A binder for this Tox-ART-HYD1 domain-containing protein from Gammaproteobacteria faces a site crowded with charge. Arginines and lysines sit close to acidic side chains, interspersed with tyrosines and stretches of exposed loop backbone. Any polar group that the binder buries loses its water and needs a new partner in return.

The target sequence: MSCTRVRHYTNRKGSTAIKESGMIKAQDNNRFYVELANKKPLNQLEAETKYRIKEGRGRDYVETDVPTELLEWKVNPAYHTKELTVKGDVFLKNPEIIQRK

The starting nanobody, 119 residues long: QVQLAETGGGLVQPGGARTLSCAASESISSIDWMGWYRQAPGKPRELVAEITRGGRTNYGDSLKGRFTISRDNAANTVNLQMNNLAPEDTALYYCNALQNDGTDRKDYWGQGTQVTVSS

In silico complex, binder last:
């Protein structure tokens, strides 16, 4: 099974919940948003601006290996951007959970 | 369900100014990002300006300095002040509202208001 290392930005409540459960849970659309963990993580302001996420949700991040077949790039035609998603709930594999000041 | 209504478009001479306004059906304090995009014929839609619930702003690369986005909580609007308009600013301007918590994303768009800068 091929795995890809991804990074998920979240707030403290989210990173704590992920640490306690050992998994990242998908939401209403059965997906969660990630980036490839092949470059330096963005700081909070950069992440929130780049991915247009709610203020505070760029504070912490979780890195994990996920099955590559669960990854889906989606083009957002309104913004002309590519967005990387993971389908479904994922148990953490080789995780790094970073809770930032 | 957020509904957005743009006003303020029209014909303007080069060098002129115009303010666009976007009224929202819900309190703008409950919306994570609001902003303005534009689309000229034959071109992709591009970011003009956006503002967070907390007042942080971001501008399209070529537009910073001429355009200013602001919130008006009393009017429940997000406004775009456009100065020193040029023919290349001719476009349909759309208001956007975004609720995005990093796992769920809900986008709302207005119907657009035309700004035409004629020589």
């Amino acid at each position: 099974m091929s795995c890809t290392r991804v990074r998920h930005y979240t707030n403290r409540k989210g990173s704590t919940a992920i640490k306690e459960s050992g998994m990242i849970k998908a939401q209403d659309n059965n997906r969660f948003y990630v980036e490839l963990a092949n470059k330096k993580p963005l700081n909070q302001l950069e992440a929130e601006t780049k991915y247009r996420i709610k203020e505070g949700r760029g504070r912490d991040y979780v890195e994990t290996d996920v099955p590559t077949e669960l990854l889906e790039w989606k083009v957002n035609p309104a913004y002309h951007t590519k967005e990387l998603t993971v389908k479904g709930d994922v148990f953490l594999k080789n995780p790094e959970i970073i809770q930032r000041k | 369900q957020v509904q957005l209504a743009e006003t303020g478009g029209g014909l303007v001479q080069p060098g002129g100014a115009r303010t666009l306004s976007c009224a929202a059906s819900e309190s703008i304090s409950s919306i994570d990002w609001m902003g303005w995009y534009r689309q000229a014929p034959g071109k992709p839609r591009e970011l003009v300006a956006e503002i967070t619930r907390g007042g942080r702003t971001n501008y399209g690369d070529s537009l910073k300095g001429r355009f200013t986005i602001s919130r008006d909580n009393a009017a429940n609007t997000v406004n775009l002040q456009m100065n020193n308009l040029a023919p290349e600013d001719t476009a349909l301007y759309y208001c956007n509202a975004l609720q995005n918590d990093g796992t769920d994303r809900k986008d709302y768009w207005g119907q657009g208001t035309q700004v035409t800068v004629s020589s």

Residues are numbered sequentially along each chain, without an antibody numbering scheme. All structures and binding effects here are computed estimates, and only experiments could confirm them.

At the start, the nanobody surrounded the target's R52 with W33, Y37, E50, N96, L98 and N100. Its CDR2 lay against target T49 and E55, while CDR3 reached toward D28, R57 and E83. A script chose the mutations, and each variant was built from and compared with the incumbent, the best design up to that point.

The first variant was G54→R + N58→R, both in CDR2. G54 had made a backbone hydrogen bond to target E55, and N58 had rested against target T49. Predicted affinity rose, and this became the incumbent. R54 kept the backbone bond and added packing against E55, while R58 stayed on T49, though near the like charge of target R52. The added packing may have helped, but the two mutations could not be judged separately.

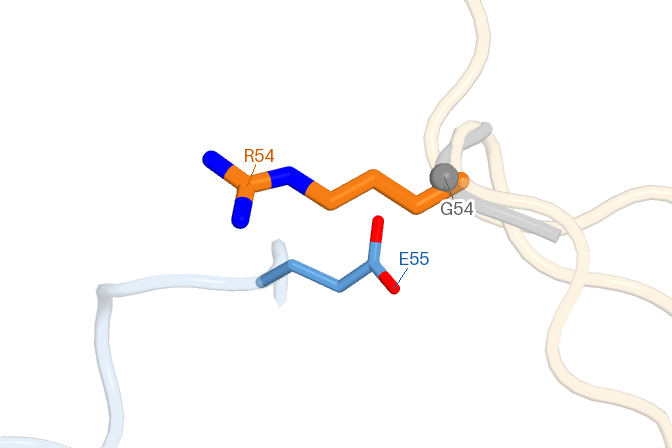
G54→R beside target E55, with the old side chain in gray, the new one in orange and target residues in blue. These views use one predicted model apiece and draw its polar contacts as dashes; the text counts only contacts that most of the models share.

E50→W + T103→S changed the CDR2 glutamate that formed a salt bridge with target R52 and a CDR3 threonine lying against target A26, Q27 and F32. The variant badly underperformed in silico, and the model could not place it reliably. Tryptophan cannot balance an arginine's charge, and serine lacks threonine's methyl group, so either loss could have mattered.

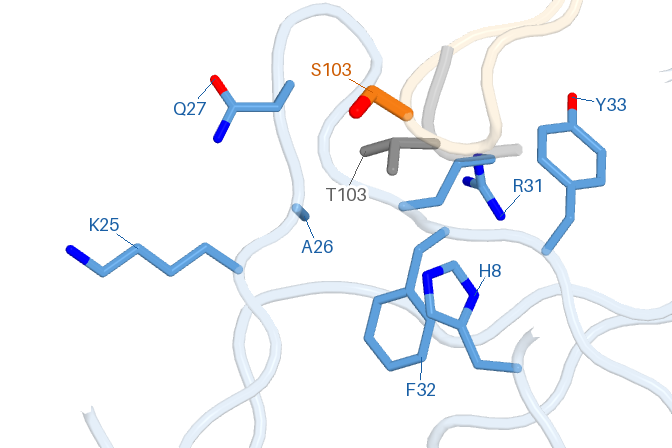
T103→S overlaid on the incumbent's pose, near target A26, Q27 and F32.

Next came R54→S + N100→D + G102→R. Binder R54 had contacted target E55. In CDR3, N100 had hydrogen-bonded to the target backbone at Y51, R52 and K54, and G102 had paired backbone to backbone with target Y33. The combination ranked lower, with no dependable binding geometry. One suspect was aspartate, which lacks the amide NH₂ that lets asparagine donate hydrogen bonds to backbone carbonyls.

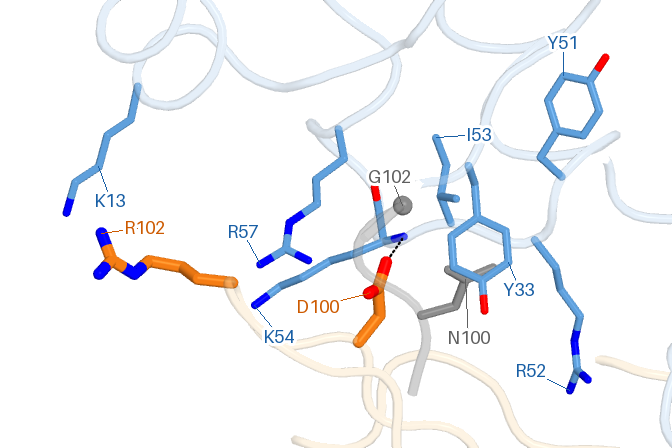
N100→D and G102→R with target Y33, Y51, R52, I53 and K54.

R54→P + N100→D altered the same E55 contact and the same bonds to the target backbone, leaving binder G102 alone. By the model, it was far less likely to bind, and its placement was uncertain. Besides the possible cost of aspartate, proline has no backbone NH and might have disrupted the bond to E55.

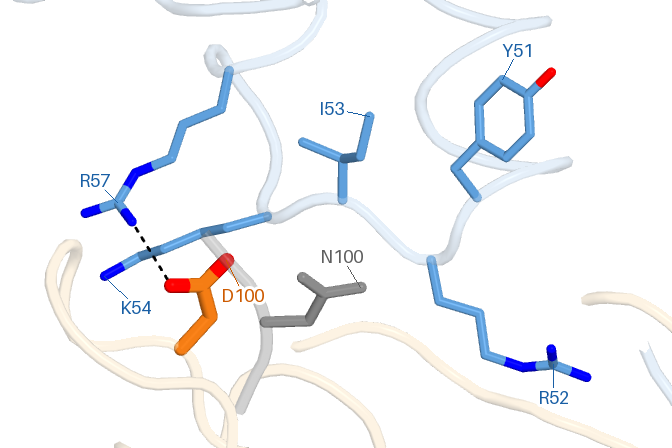
N100→D beside target Y51, R52, I53 and K54.

E50→Y + R105→I replaced the binder's salt-bridge partners for target R52 and E83, respectively. R105, in CDR3, had also leaned on target Y33. Predicted affinity fell sharply, and no trustworthy complex emerged. Removing both charge pairs was a plausible cause, although their separate costs were unknown.

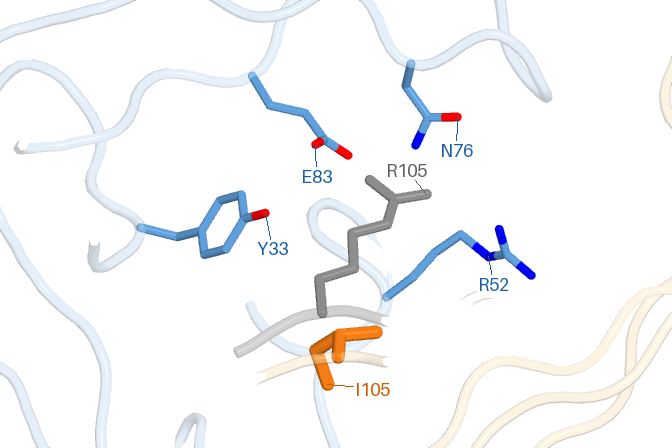
R105→I overlaid on the incumbent's pose, with target Y33, R52 and E83.

In R56→Y + N100→T + D104→Y, the CDR2 arginine had touched target L45 and T49 and paired with E55. N100 had held the target's loop backbone, and D104 had sat close to the like-charged target D28. The variant ranked far lower and could not be docked with confidence. Any relief of repulsion at D28 may have been outweighed by the loss of the asparagine's hydrogen bonds or by the bulk of the tyrosines.

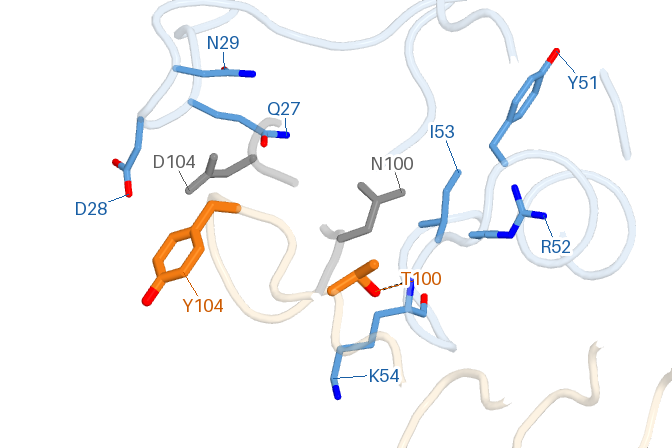
N100→T and D104→Y with target Q27 to N29 and Y51 to K54.

T103→N + R105→G stayed within CDR3, where T103 had contacted target A26, Q27 and F32, and R105 had reached Y33 and E83. It underperformed in silico, leaving the binding mode unresolved. Glycine gave up the salt bridge and may also have loosened the loop, though the change to asparagine could have contributed.

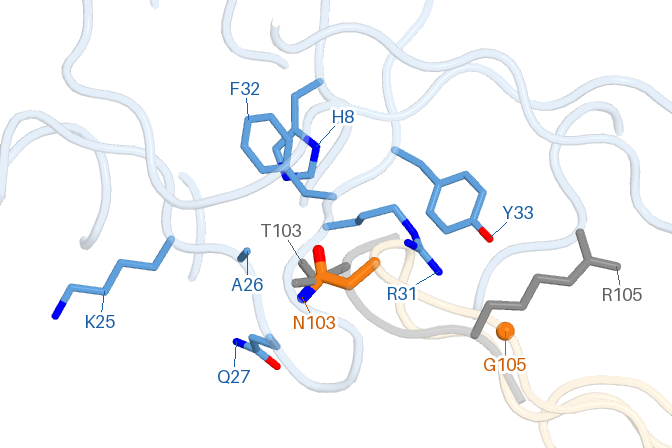
T103→N and R105→G near target A26, Q27, F32 and Y33.

R58→Y + L98→G + G102→T affected binder residues that had touched target T49, R52 and the Y33 backbone, in that order. Predicted affinity dropped steeply, with no reliable structure to inspect. Losing the CDR3 leucine could have left target R52 poorly supported, and a branched threonine might have strained the backbone pairing with Y33.

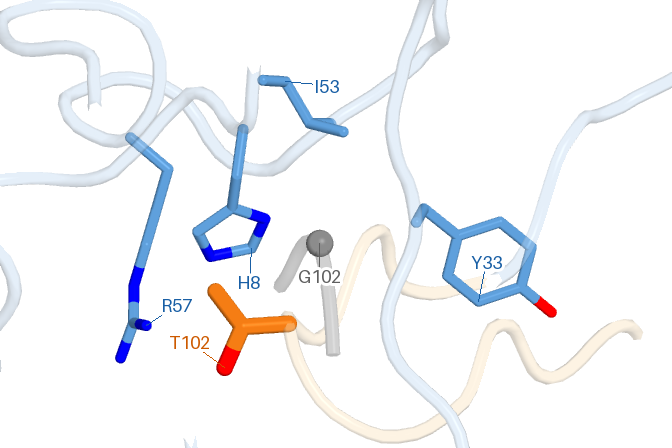
G102→T overlaid on the incumbent's pose, among target H8, Y33, I53 and R57.

Another variant combined T52→S + D101→Q + G102→P. Binder T52, in CDR2, had hydrogen-bonded to target E55, D101 had lain against target R57, and G102 had bonded to the Y33 backbone. The model rated binding much less likely and found no convincing orientation. Proline could have spoiled the backbone pairing, while glutamine removed a negative charge beside an arginine.

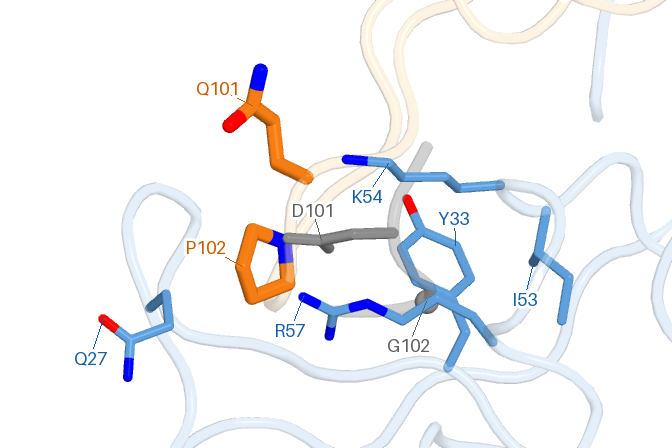
G102→P and D101→Q overlaid on the incumbent's pose, with target Y33, I53 and R57.

G102→W was a single mutation of the glycine whose contact had been that backbone bond to target Y33. It strongly outperformed the incumbent in silico and took its place. W102 preserved the bond and nestled among target H8, Y9, Y33, V34, Y51 and I53. The indole apparently filled a largely aromatic, hydrophobic pocket that glycine had left empty, more than repaying the packing lost by binder N100 against R52 and T103 against A26.

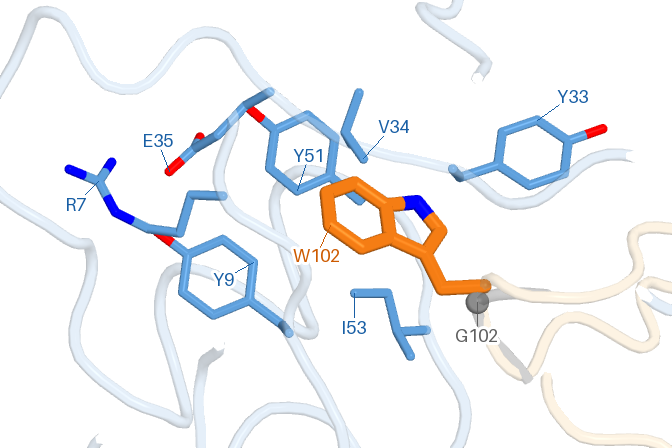
G102→W among target Y9, Y33, V34, Y51 and I53.

D32→Y + R56→F followed. D32, in CDR1, had touched target K54, and R56 had contacted target L45 and hydrogen-bonded to T49. This pair ranked lower. Y32 spread across K54 and E55, and F56 lay on T49. Binder R54 gained a salt bridge to E55, but binder T52 lost its hold on that glutamate, and W33 lost a bond to the target's R52 backbone. The new rings may have displaced useful neighboring contacts.

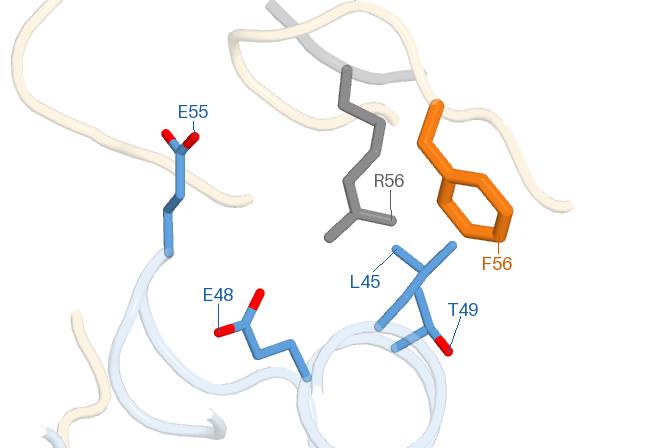
R56→F near target L45, E48, T49 and E55.

With T52→S + N100→L, the binder's hydrogen-bonding partners for target E55 and for the Y51, R52 and K54 backbone both changed. Predicted affinity fell a long way, and the complex was too uncertain to interpret. Serine retains a hydroxyl, whereas leucine's side chain cannot hydrogen-bond at all, making position 100 the likelier cause.

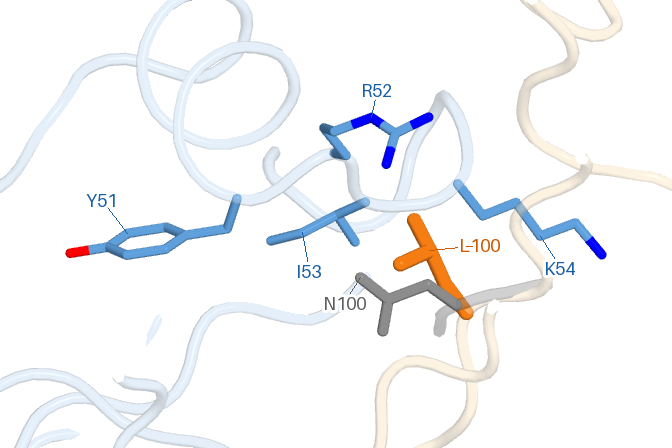
N100→L overlaid on the incumbent's pose, beside target Y51, R52, I53 and K54.

R54→G + W102→G + D104→N restored two starting glycines. R54 had contacted target E55, W102 had occupied the pocket, and D104 had touched target Q27 and bonded to N29, close to D28. The variant ranked far lower. G54 kept its backbone bond and N104 bonded to the D28 backbone, but G102 only grazed target H8, Y33 and I53. Given the earlier result for tryptophan alone, emptying the pocket probably explained much of the drop.

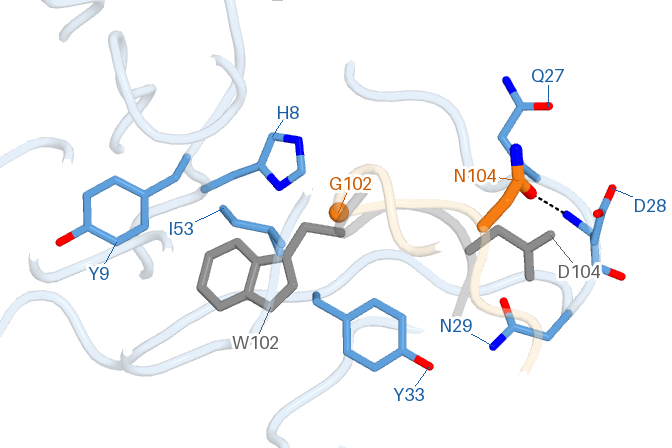
W102→G and D104→N with target H8, Y9, D28, Y33 and I53.

R56→F + Q99→F + K106→Y revisited the arginine touching target L45 and T49. In CDR3, Q99 had made no lasting target contact, and K106 had formed a salt bridge with target D28. Predicted affinity rose, giving a new incumbent. F56 rested on T49, F99 made no stable contact, and Y106 hydrogen-bonded to D28. Binder D104 gained a bond to the D28 backbone, while N96 lost one to target R52. CDR3 may have settled more favorably, but the contacts did not single out a cause. R56→F had now appeared in both a gain and a loss, so its own effect remained unclear.

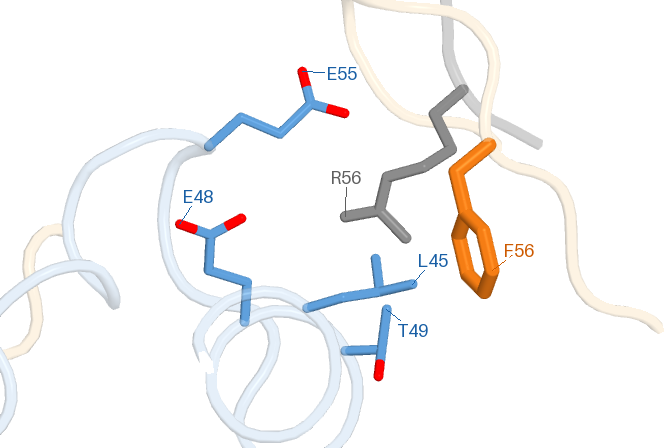
R56→F with target L45, E48, T49 and E55.

D101→E added one methylene to the CDR3 residue that lay against target R57 and bonded to it through the backbone. The variant was far less likely to bind, by the model, and lacked a credible docked structure. Since the charge was unchanged, the result suggested that side-chain length or local loop shape mattered here.

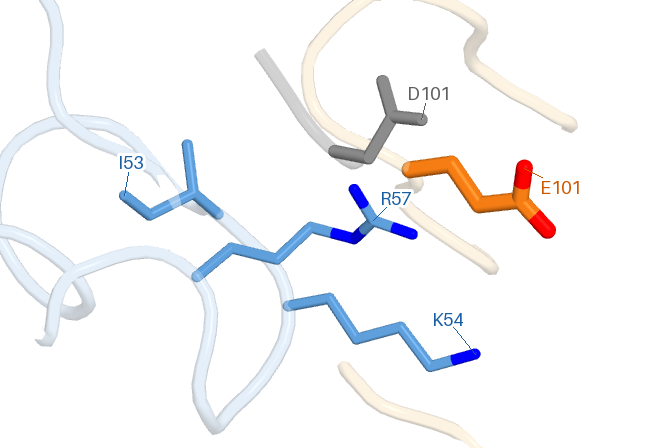
D101→E beside target I53, K54 and R57.

W102→R + T103→S exchanged the pocket tryptophan and its neighbor, which had touched target A26 and Q27. It underperformed heavily in silico, with no well-defined placement. Arginine is large, but it would bring a charge into a mostly nonpolar pocket. The serine, also part of an earlier losing variant, may have shared the blame.

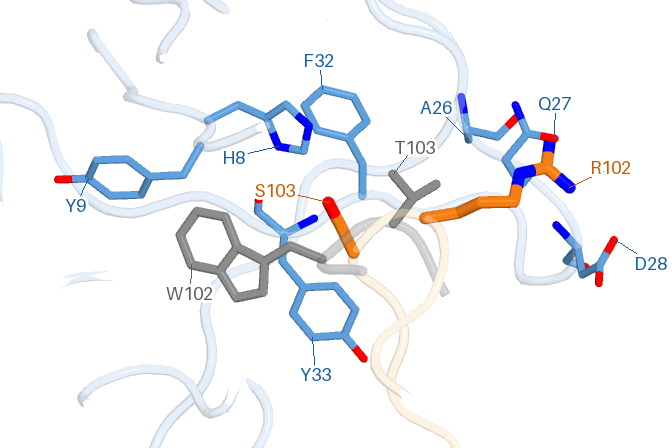
W102→R and T103→S overlaid on the incumbent's pose, near target H8, Y9, A26, Q27 and Y33.

In W33→V + R53→Y, the CDR1 tryptophan had covered target T49 and R52 and bonded to the backbone of R52 and I53. Binder R53, in CDR2, had only brushed target E55. The pair ranked far lower, and the model could not settle on a complex. Valine offers neither the indole's broad face nor its NH, so it was the more probable culprit.

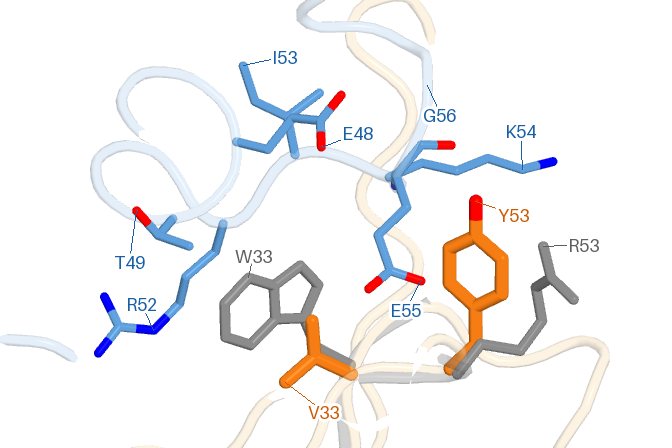
W33→V and R53→Y overlaid on the incumbent's pose, with target T49, R52, I53 and E55.

L98→F enlarged the CDR3 leucine that pressed against target R52. Predicted affinity fell sharply, and the binder's position became uncertain. Aromatic rings often stack well with arginine, but the space around this one may have been too tight for a rigid ring.

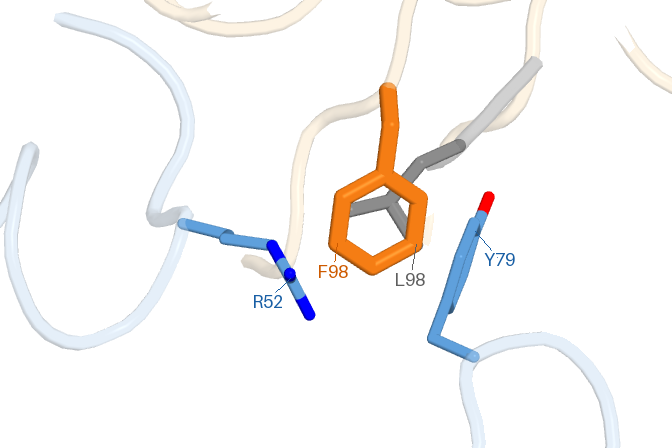
L98→F beside target R52 and Y79.

F56→D put an acid in place of the CDR2 ring resting on target T49. The variant ranked lower. D56 lost that contact and sat near the like charge of target E55, against which binder T52 no longer packed. Repulsion and lost packing probably outweighed the contacts that binder N96 and D107 gained with target Y79.

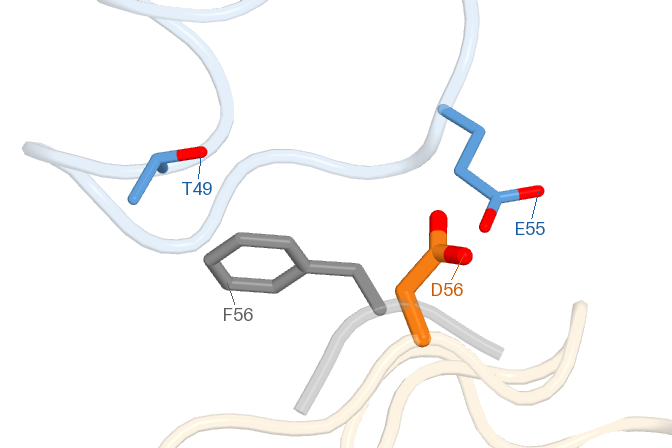
F56→D near target T49 and E55.

The best design overall carried G54→R + R56→F + N58→R + Q99→F + G102→W + K106→Y. It ranked far above the starting nanobody, and its modelled interface was confident.

The final sequence: QVQLAETGGGLVQPGGARTLSCAASESISSIDWMGWYRQAPGKPRELVAEITRRGFTRYGDSLKGRFTISRDNAANTVNLQMNNLAPEDTALYYCNALFNDWTDRYDYWGQGTQVTVSS

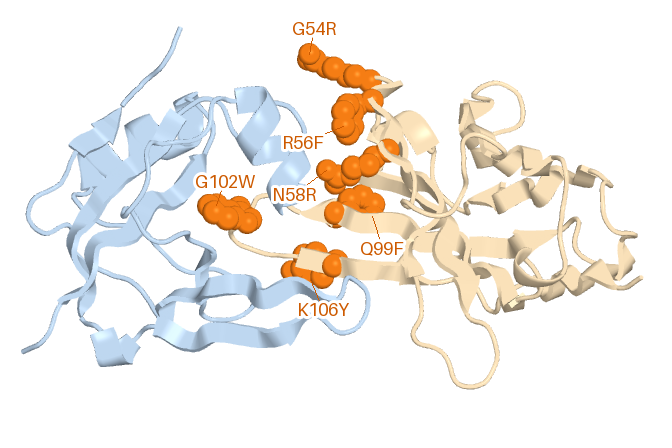
The whole final complex, with the target in pale blue, the binder in pale orange and side chains that differ from the start as orange spheres.

For this target, the predictions favor a large aromatic side chain at binder position 102, filling the pocket lined by target H8, Y9, Y33, V34, Y51 and I53 while preserving the backbone bond to Y33. They also favor a close-fitting set of partners for target R52 and its loop: tryptophan at binder position 33, an acid at 50, leucine at 98 and asparagine at 100. Binder T52 and R54 suited target E55, R105 balanced E83, and Y106 supplied a hydrogen bond to D28. Most of these preferences rest on modelled contacts and combined mutations, so they are less certain than the case for W102.

The clearest things to avoid, by the model, are a longer acid at binder position 101, phenylalanine at 98, and an acid at 56 beside target E55. Removing the salt bridges to target R52 and E83, or the hydrogen bonds to its loop backbone, also looked risky. Added bulk paid off most clearly where the target had an empty pocket to receive it.